# Reading an Interface: A Two-Helix Minibinder on a 5'-Nucleotidase C-Terminal Domain

The target is a 5'-nucleotidase C-terminal domain-containing protein from *Eggerthella lenta*, and the binder is a minibinder of 63 residues.

Target sequence: MKSNKSETQIGDVVAHIERDLSREETVRYFADAFREYGGTDLCLMLPGGMADGQMHPYGISGKLYEGELHANELTVLLPNAGKPVPTLAPARISGEDLRAVLESGRTFERKDASREALAPFRYEVSGAEVDYDADRKVRSLKVNGVEVADEDVFTVTYFDGAVETSRLTDAAVSDVKPAPAFTACKAAR
Starting binder sequence: GMEKFMEDLLEDILEDIEFLLDFIENNDDDDDDDEYIEQVENMLRFIMKKIMYLYLRYQRSQR

Backbone model:
Amino acid sequence: MKSNKSETQIGDVVAHIERDLSREETVRYFADAFREYGGTDLCLMLPGGMADGQMHPYGISGKLYEGELHANELTVLLPNAGKPVPTLAPARISGEDLRAVLESGRTFERKDASREALAPFRYEVSGAEVDYDADRKVRSLKVNGVEVADEDVFTVTYFDGAVETSRLTDAAVSDVKPAPAFTACKAAR
Amino acid sequence: GMEKFMEDLLEDILEDIEFLLDFIENNDDDDDDDEYIEQVENMLRFIMKKIMYLYLRYQRSQR
Repeated sequence: MKSNKSETQIGDVVAHIERDLSREETVRYFADAFREYGGTDLCLMLPGGMADGQMHPYGISGKLYEGELHANELTVLLPNAGKPVPTLAPARISGEDLRAVLESGRTFERKDASREALAPFRYEVSGAEVDYDADRKVRSLKVNGVEVADEDVFTVTYFDGAVETSRLTDAAVSDVKPAPAFTACKAAR
Repeated sequence: GMEKFMEDLLEDILEDIEFLLDFIENNDDDDDDDEYIEQVENMLRFIMKKIMYLYLRYQRSQR
């Protein structure tokens, strides 16, 4: 018997989106979902797109719109860093590094670019409250209502390419989980 | 609904394409290294993901 089931099941409904979401709301939606899936203190997500003469190809590639969200749409929305399947892994991040990540982003720079630029994209973080000042520096960072100290350590779920790995400490190898296949993203709803 | 989805996503895709074309034009003197090629490829793949998203939603609307 030919295995045609996997091809026909790519489009299963995984969620219903109640209204059109902004870019930031979309990234937050996914960060919340994958923090819950990963069972970690935090989840970090980056919006994708162009800003400030730079492109962020390691982020969420679009916005969510009112209606049904299908599993095959997750395949094209989630960051995969040029790989065929996105990888989710737990890691550890210090409070100092979390602050640094929130103030930065992965980008590809234009050489010699000199133009008006869109505002830089910001990481969205699920599991923390972040307040930025007018210079886009972190003014306040709280987890469970408590200001984060530099030496605090949190577990974090992330997609490959979305966070500079030099800012993460190794998760225990036994804690590494493969990212769900796109057909398994139904469980991440 | 579907009309707004199409308008928003098409505009977003066009903006990304304009960015990529400008990136290529402003960096063509540096197009002889692997880092430049990788950046262009990543931007193309990112844009292709948006086009595929549009296509998937369109196919669904056609029944």

The binder lays two helices, joined by an acidic loop, against the target. Its first helix faces target loops that include M50, Y65 and R110. Its second helix runs past a greasy patch (M55, P57, V76, L77) towards a more polar end, where E68, H70, N72 and E73 sit. Structures and outcomes alike are computed; nothing here has been measured at the bench.

Each mutant below is built on the reference, meaning the best design so far, and is compared with it.

## 1. D22E with K50I

D22, on the first helix, forms a salt bridge with the target's R115. K50, on the second, makes only slight contact with the target's S61. Scored D22E with K50I. Predicted verdict: a large loss. The reference stays as it was. The model offers no reliable placement for this mutant, so its new contacts cannot be read. D22E keeps the negative charge, so charge at that position does not explain the result, and the two swaps cannot be separated.

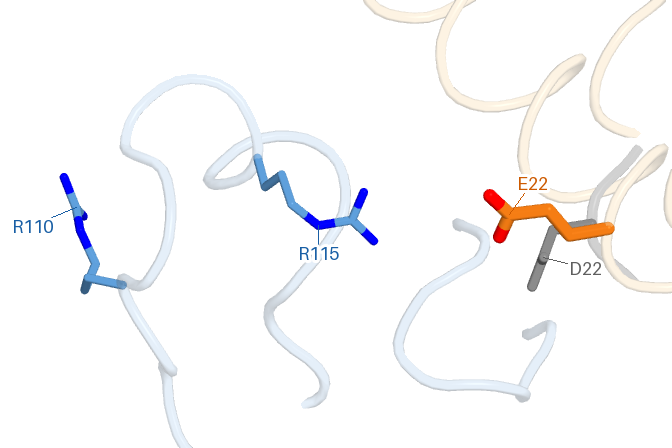
Close-up of D22E, with the old side chain gray, the new one orange, and the target's R110 and R115 blue. In every panel, a dashed line is a polar contact in that particular model; the discussion ignores those that don't recur across predictions.

## 2. D8Q with Y53N

D8 (first helix) rests on the target's Y65 but lies near D20, a like charge. Y53 (second helix) packs against the target's E73 and L77. The way I see it, D8Q with Y53N is a loss for binding, and the predicted drop is large. The reference is unchanged. Again the mutant has no trustworthy pose. A likely factor is that asparagine, small and polar, cannot replace tyrosine's broad aromatic ring beside L77.

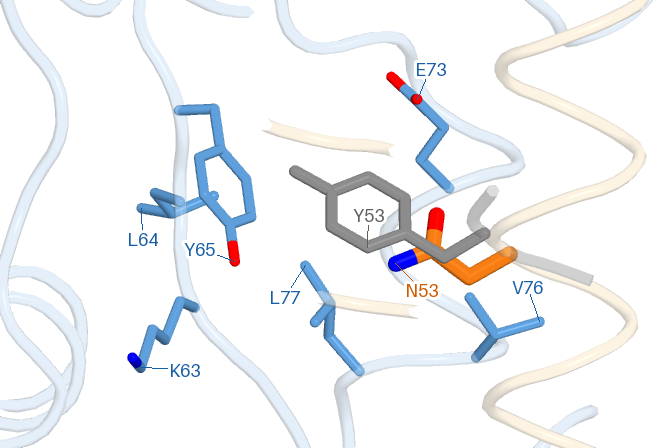
Close-up of Y53N beside the target's Y65, E73, V76 and L77.

## 3. F19R with F23L

Both positions are on the first helix. F19 packs on the target's M50, G53, Q54 and M55, while F23 lies against R110. Following F19R and F23L, this binder is predicted to bind the target less tightly, so the reference carries on. The new contacts are not reliably modelled. Arginine puts a charge where phenylalanine met two greasy methionines, which probably costs something, though F23L may contribute.

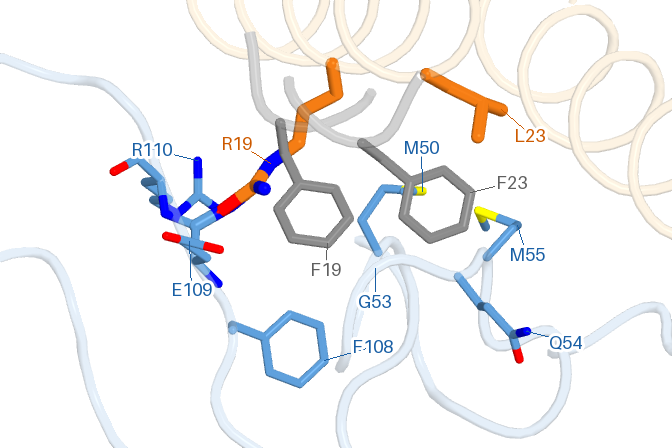
Close-up of F19R and F23L near the target's M50, M55, F108 and R110.

## 4. F19N with K49V

F19 has the contacts just described. K49, on the second helix, packs on the target's S61 and V76 and hydrogen-bonds to the backbone of L78. Swapping in F19N and K49V is predicted to leave a weaker binder of the target. The reference holds. No dependable pose emerges here either. Valine's side chain cannot make K49's hydrogen bond, and asparagine is far less greasy than phenylalanine; either could plausibly matter.

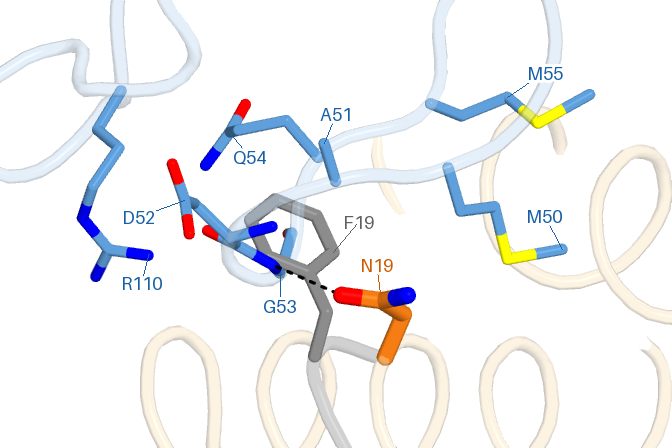
Close-up of F19N near the target's M50, G53, Q54 and M55.

## 5. F23V with L56E

F23 packs on the target's R110 from the first helix. L56, on the second, packs on N72 and E73. F23V and L56E in the binder are expected to lower affinity for the target by a wide margin, and the reference remains. The mutant's contacts stay unresolved. One reasonable inference is that a charged side chain at position 56 gives up the greasy surface leucine supplied.

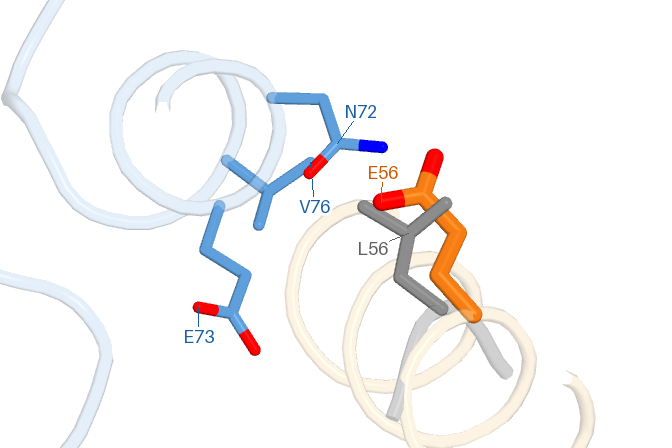
Close-up of L56E, laid onto the earlier design's pose, near the target's N72, E73 and V76.

## 6. R57L with R60Y

These two arginines sit near the end of the second helix, and both form salt bridges with the target's E73. R60 also packs on H70 and hydrogen-bonds to the backbone of E68. With R57L and R60Y, the modelled binder holds the target much less firmly. The reference is kept. The mutant's pose is too uncertain to interpret, but E73 probably suffers from losing both positive partners at once.

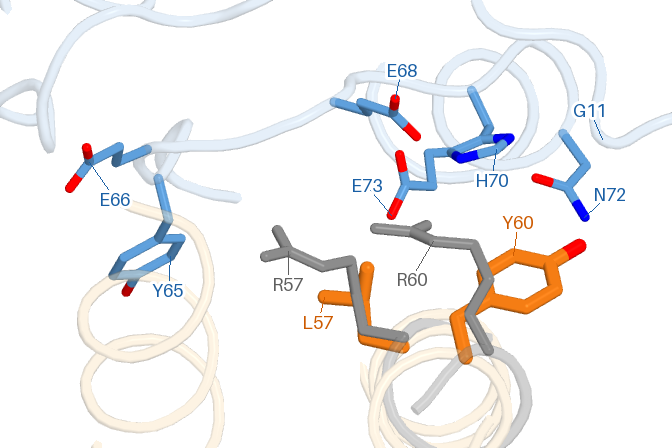
Close-up of R57L and R60Y, laid onto the earlier design's pose, near the target's E68, H70 and E73.

## 7. M43W with F46H

On the second helix, M43 touches the target's M55, and F46 covers G48, G49, M55, P57 and S61. Scored M43W with F46H. Predicted verdict: a loss. The reference does not move. The model cannot place the new side chains with confidence. Histidine is more polar than phenylalanine, so it may suit this greasy surface less well; the part played by M43W is unknown.

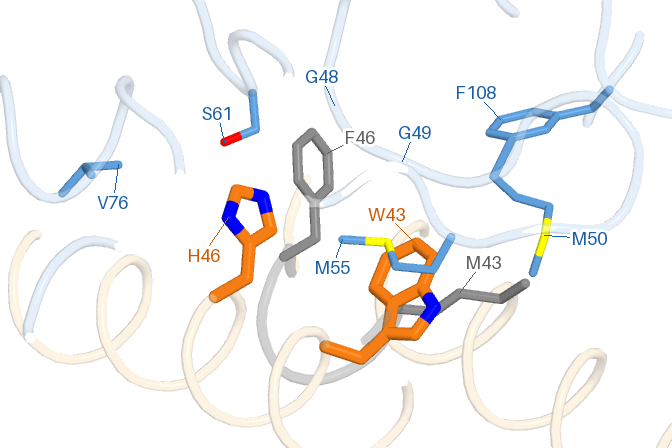
Close-up of M43W and F46H near the target's G48, G49, M55 and S61.

## 8. M43I with R60N

M43 packs on the target's M55. R60 hydrogen-bonds to the backbone of E68, packs on H70 and pairs with E73. The way I see it, M43I with R60N is a gain for binding, as far as prediction goes. Both swaps are carried forward in a new reference. I43 now packs on M50 as well as M55. N60 packs on I10 and H70 and hydrogen-bonds to N72 and E73, while R57 gains a hydrogen bond to the backbone of E68. Asparagine's polar side chain seems to suit this polar corner, although the pair is never split.

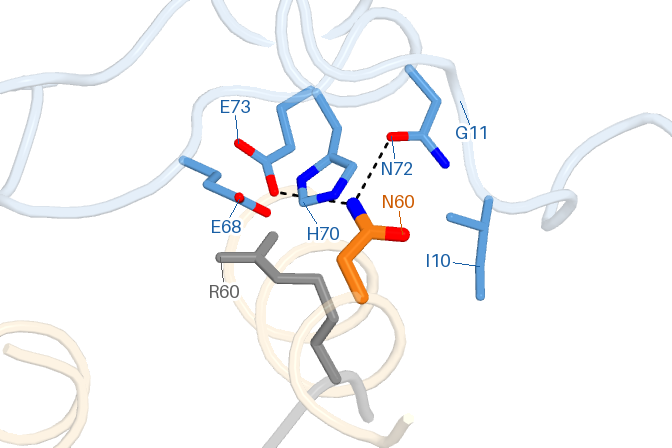
Close-up of R60N near the target's I10, E68, H70, N72 and E73.

## 9. F23L with Y55L

In the new reference, F23 has no steady contact with the target, and Y55, on the second helix, just grazes T8. Following F23L and Y55L, this binder is predicted to bind the target less tightly. The reference stands. Neither leucine gains a steady contact. Elsewhere, F19 stops packing on Q54, and R57 loses both its salt bridge with E73 and its hydrogen bond to the E68 backbone. Losing that charge pair fits the result, but the contacts don't show why these swaps would cause it.

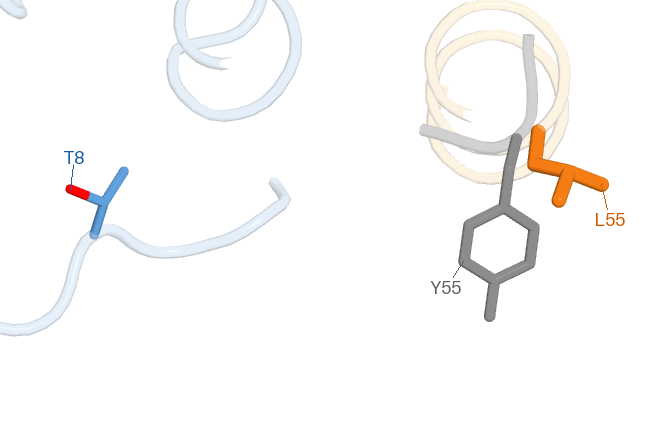
Close-up of Y55L near the target's T8.

## 10. F5L with K49N

F5, on the first helix, packs on the target's Y65. K49 packs on V76 and hydrogen-bonds to the backbone of L78. Swapping in F5L and K49N is predicted to leave a weaker binder of the target, so the reference is retained. L5 still packs on Y65 and N49 still packs on V76, but the hydrogen bond to L78 is gone. Asparagine is shorter than lysine, which may be why.

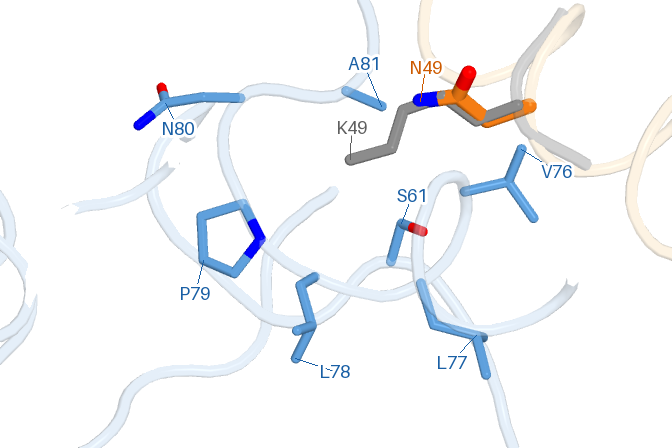
Close-up of K49N near the target's S61, V76, L78 and N80.

## 11. F46I with Y53V

F46 covers the target's G48, G49, M55, P57 and S61. Y53 packs on E73, V76 and L77 and hydrogen-bonds to the backbone of K63. F46I and Y53V in the binder are expected to lower affinity for the target substantially. The reference survives. The whole pose shifts: I46 reaches only M50, V53 keeps E73 and V76, and K49 loses its contacts with V76 and L78. D8 does gain a salt bridge with K63, evidently too little to compensate. Both new side chains are smaller and lack an aromatic ring, which probably leaves the patch poorly covered.

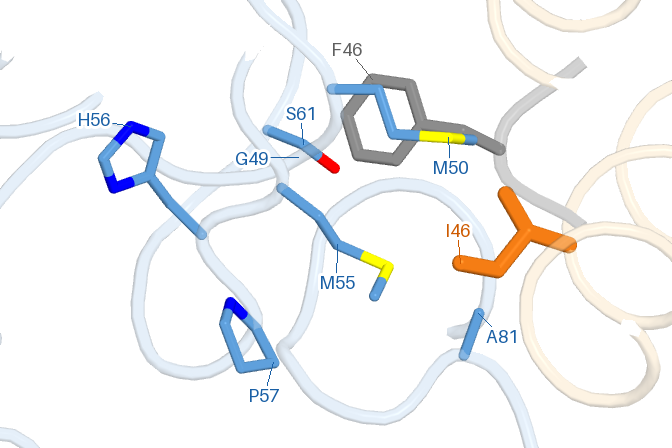
Close-up of F46I near the target's G49, M50, M55, P57 and S61.

## 12. I43T with L56K

I43 packs on the target's M50 and M55, and L56 on N72, E73 and V76. With I43T and L56K, the modelled binder holds the target much less firmly. The reference persists. T43 scarcely meets M55, K56 keeps only N72, and R57 loses its hydrogen bond to the E68 backbone. Both swaps trade a greasy side chain for a more polar one, a likely shared cause.

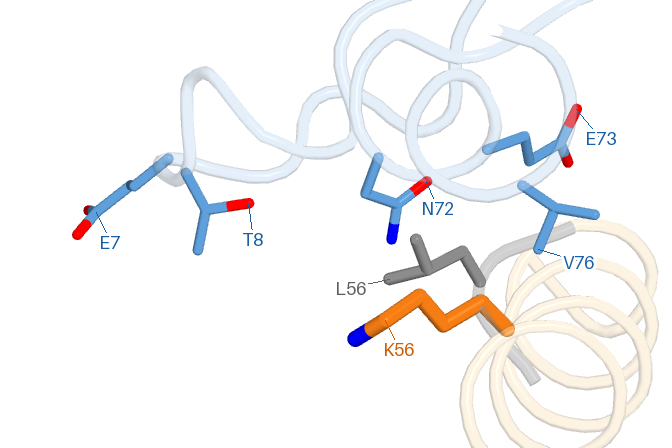
Close-up of L56K near the target's T8, N72, E73 and V76.

## 13. Q39N with N42D

Near the start of the second helix, Q39 lightly touches the target's M55, and N42 packs on P57. Scored Q39N with N42D. Predicted verdict: a gain. Both swaps join the reference. N39 now packs on M55, and D42 packs on P57 and Y58 and hydrogen-bonds to Y58, while F46 gives up its contact with M55. The new polar contact with Y58 is a plausible contributor, though the swaps are not tested apart.

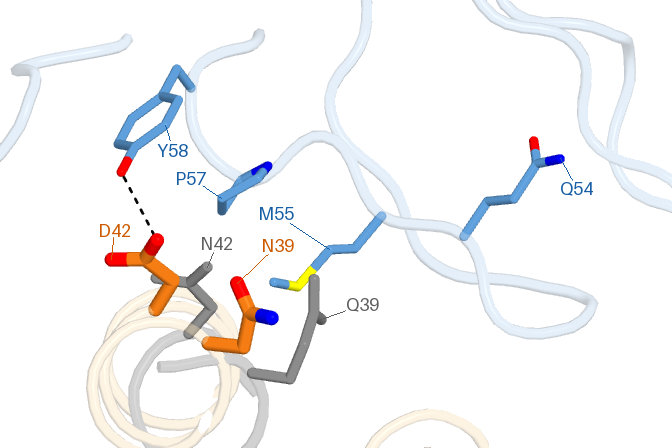
Close-up of Q39N and N42D near the target's M55, P57 and Y58.

## 14. E18K with Y53I

E18, on the first helix, has no steady contact with the target. Y53 packs on E73 and L77 and hydrogen-bonds to the backbone of K63. The way I see it, E18K with Y53I is a loss for binding, with a large predicted drop. The reference is untouched. The mutant's pose cannot be trusted. Isoleucine is greasy but has neither tyrosine's ring nor its hydroxyl, so it cannot make that hydrogen bond.

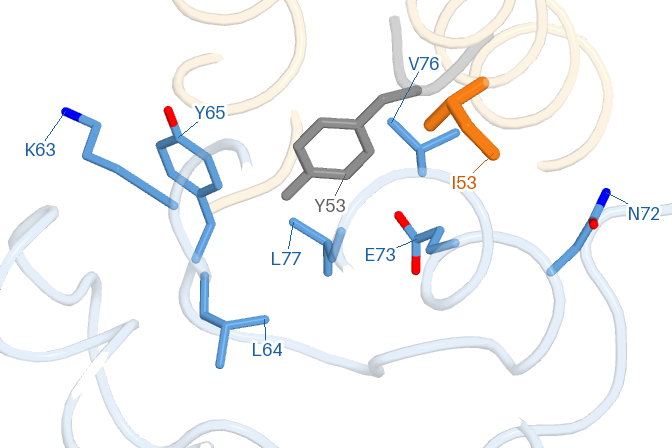
Close-up of Y53I near the target's K63, E73, V76 and L77.

## 15. D16T with R63Q

D16, on the first helix, packs on the target's M50. R63, at the tail of the binder, hydrogen-bonds to the backbone of G11. Following D16T and R63Q, this binder is predicted to bind the target more tightly. Both swaps enter the reference. T16 only brushes M50, and Q63 packs on I10. Elsewhere, F19 and I43 gain packing on F108 and F46 regains M55, while F19 loses G53, I43 loses M50 and D42 loses P57. Removing a negative charge beside greasy M50 may help, but the contacts leave the cause open.

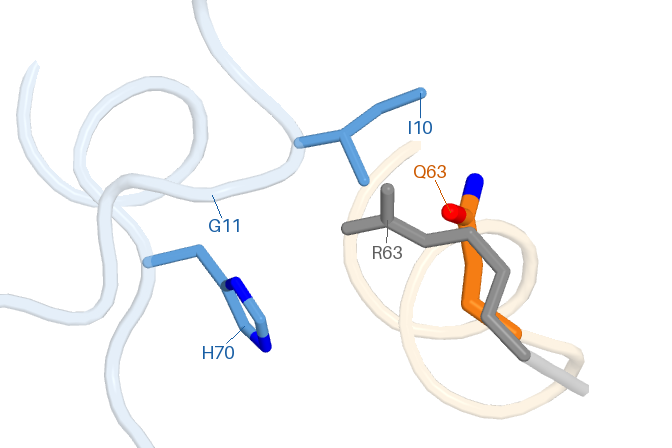
Close-up of R63Q near the target's I10, G11 and H70.

## The best design

The last reference is the overall best. It carries D16T, Q39N, N42D, M43I, R60N and R63Q, and is predicted to be a far stronger binder than the starting design.

Final binder sequence: GMEKFMEDLLEDILETIEFLLDFIENNDDDDDDDEYIENVEDILRFIMKKIMYLYLRYQNSQQ

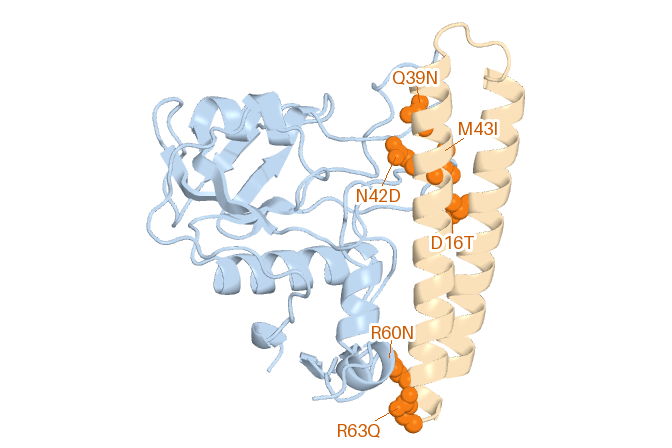
The whole final complex, with the target pale blue, the binder pale orange, and the side chains that differ from the start shown as orange spheres.

## What this target wants from a binder

The predictions favor a second helix with a greasy, partly aromatic face. Position 46 appears to need phenylalanine over G48, G49, M55, P57 and S61, since mutants with histidine or isoleucine there both lose. Position 53 favors tyrosine, which covers E73, V76 and L77 and hydrogen-bonds to the K63 backbone; asparagine, valine and isoleucine all come with large losses. Position 56 favors leucine over either charge, and position 43 favors isoleucine over threonine.

Polar groups matter at specific spots. K49 reaches the L78 backbone, and neither valine nor asparagine stands in well. R57 pairs with E73 and is best kept. Asparagine at 60 suits the N72 and E73 corner, and aspartate at 42 finds Y58.

On the first helix, F19 belongs against M50, M55 and F108, where arginine and asparagine both appear in losing mutants. F5 packs on Y65, but leucine does too, so the case for phenylalanine there is weaker.

What to avoid, then, is charged or small polar side chains on the greasy patch, and removing the positive charge that faces E73. Every mutant here combines two swaps, so each of these lessons is a well-supported suspicion rather than an isolated effect.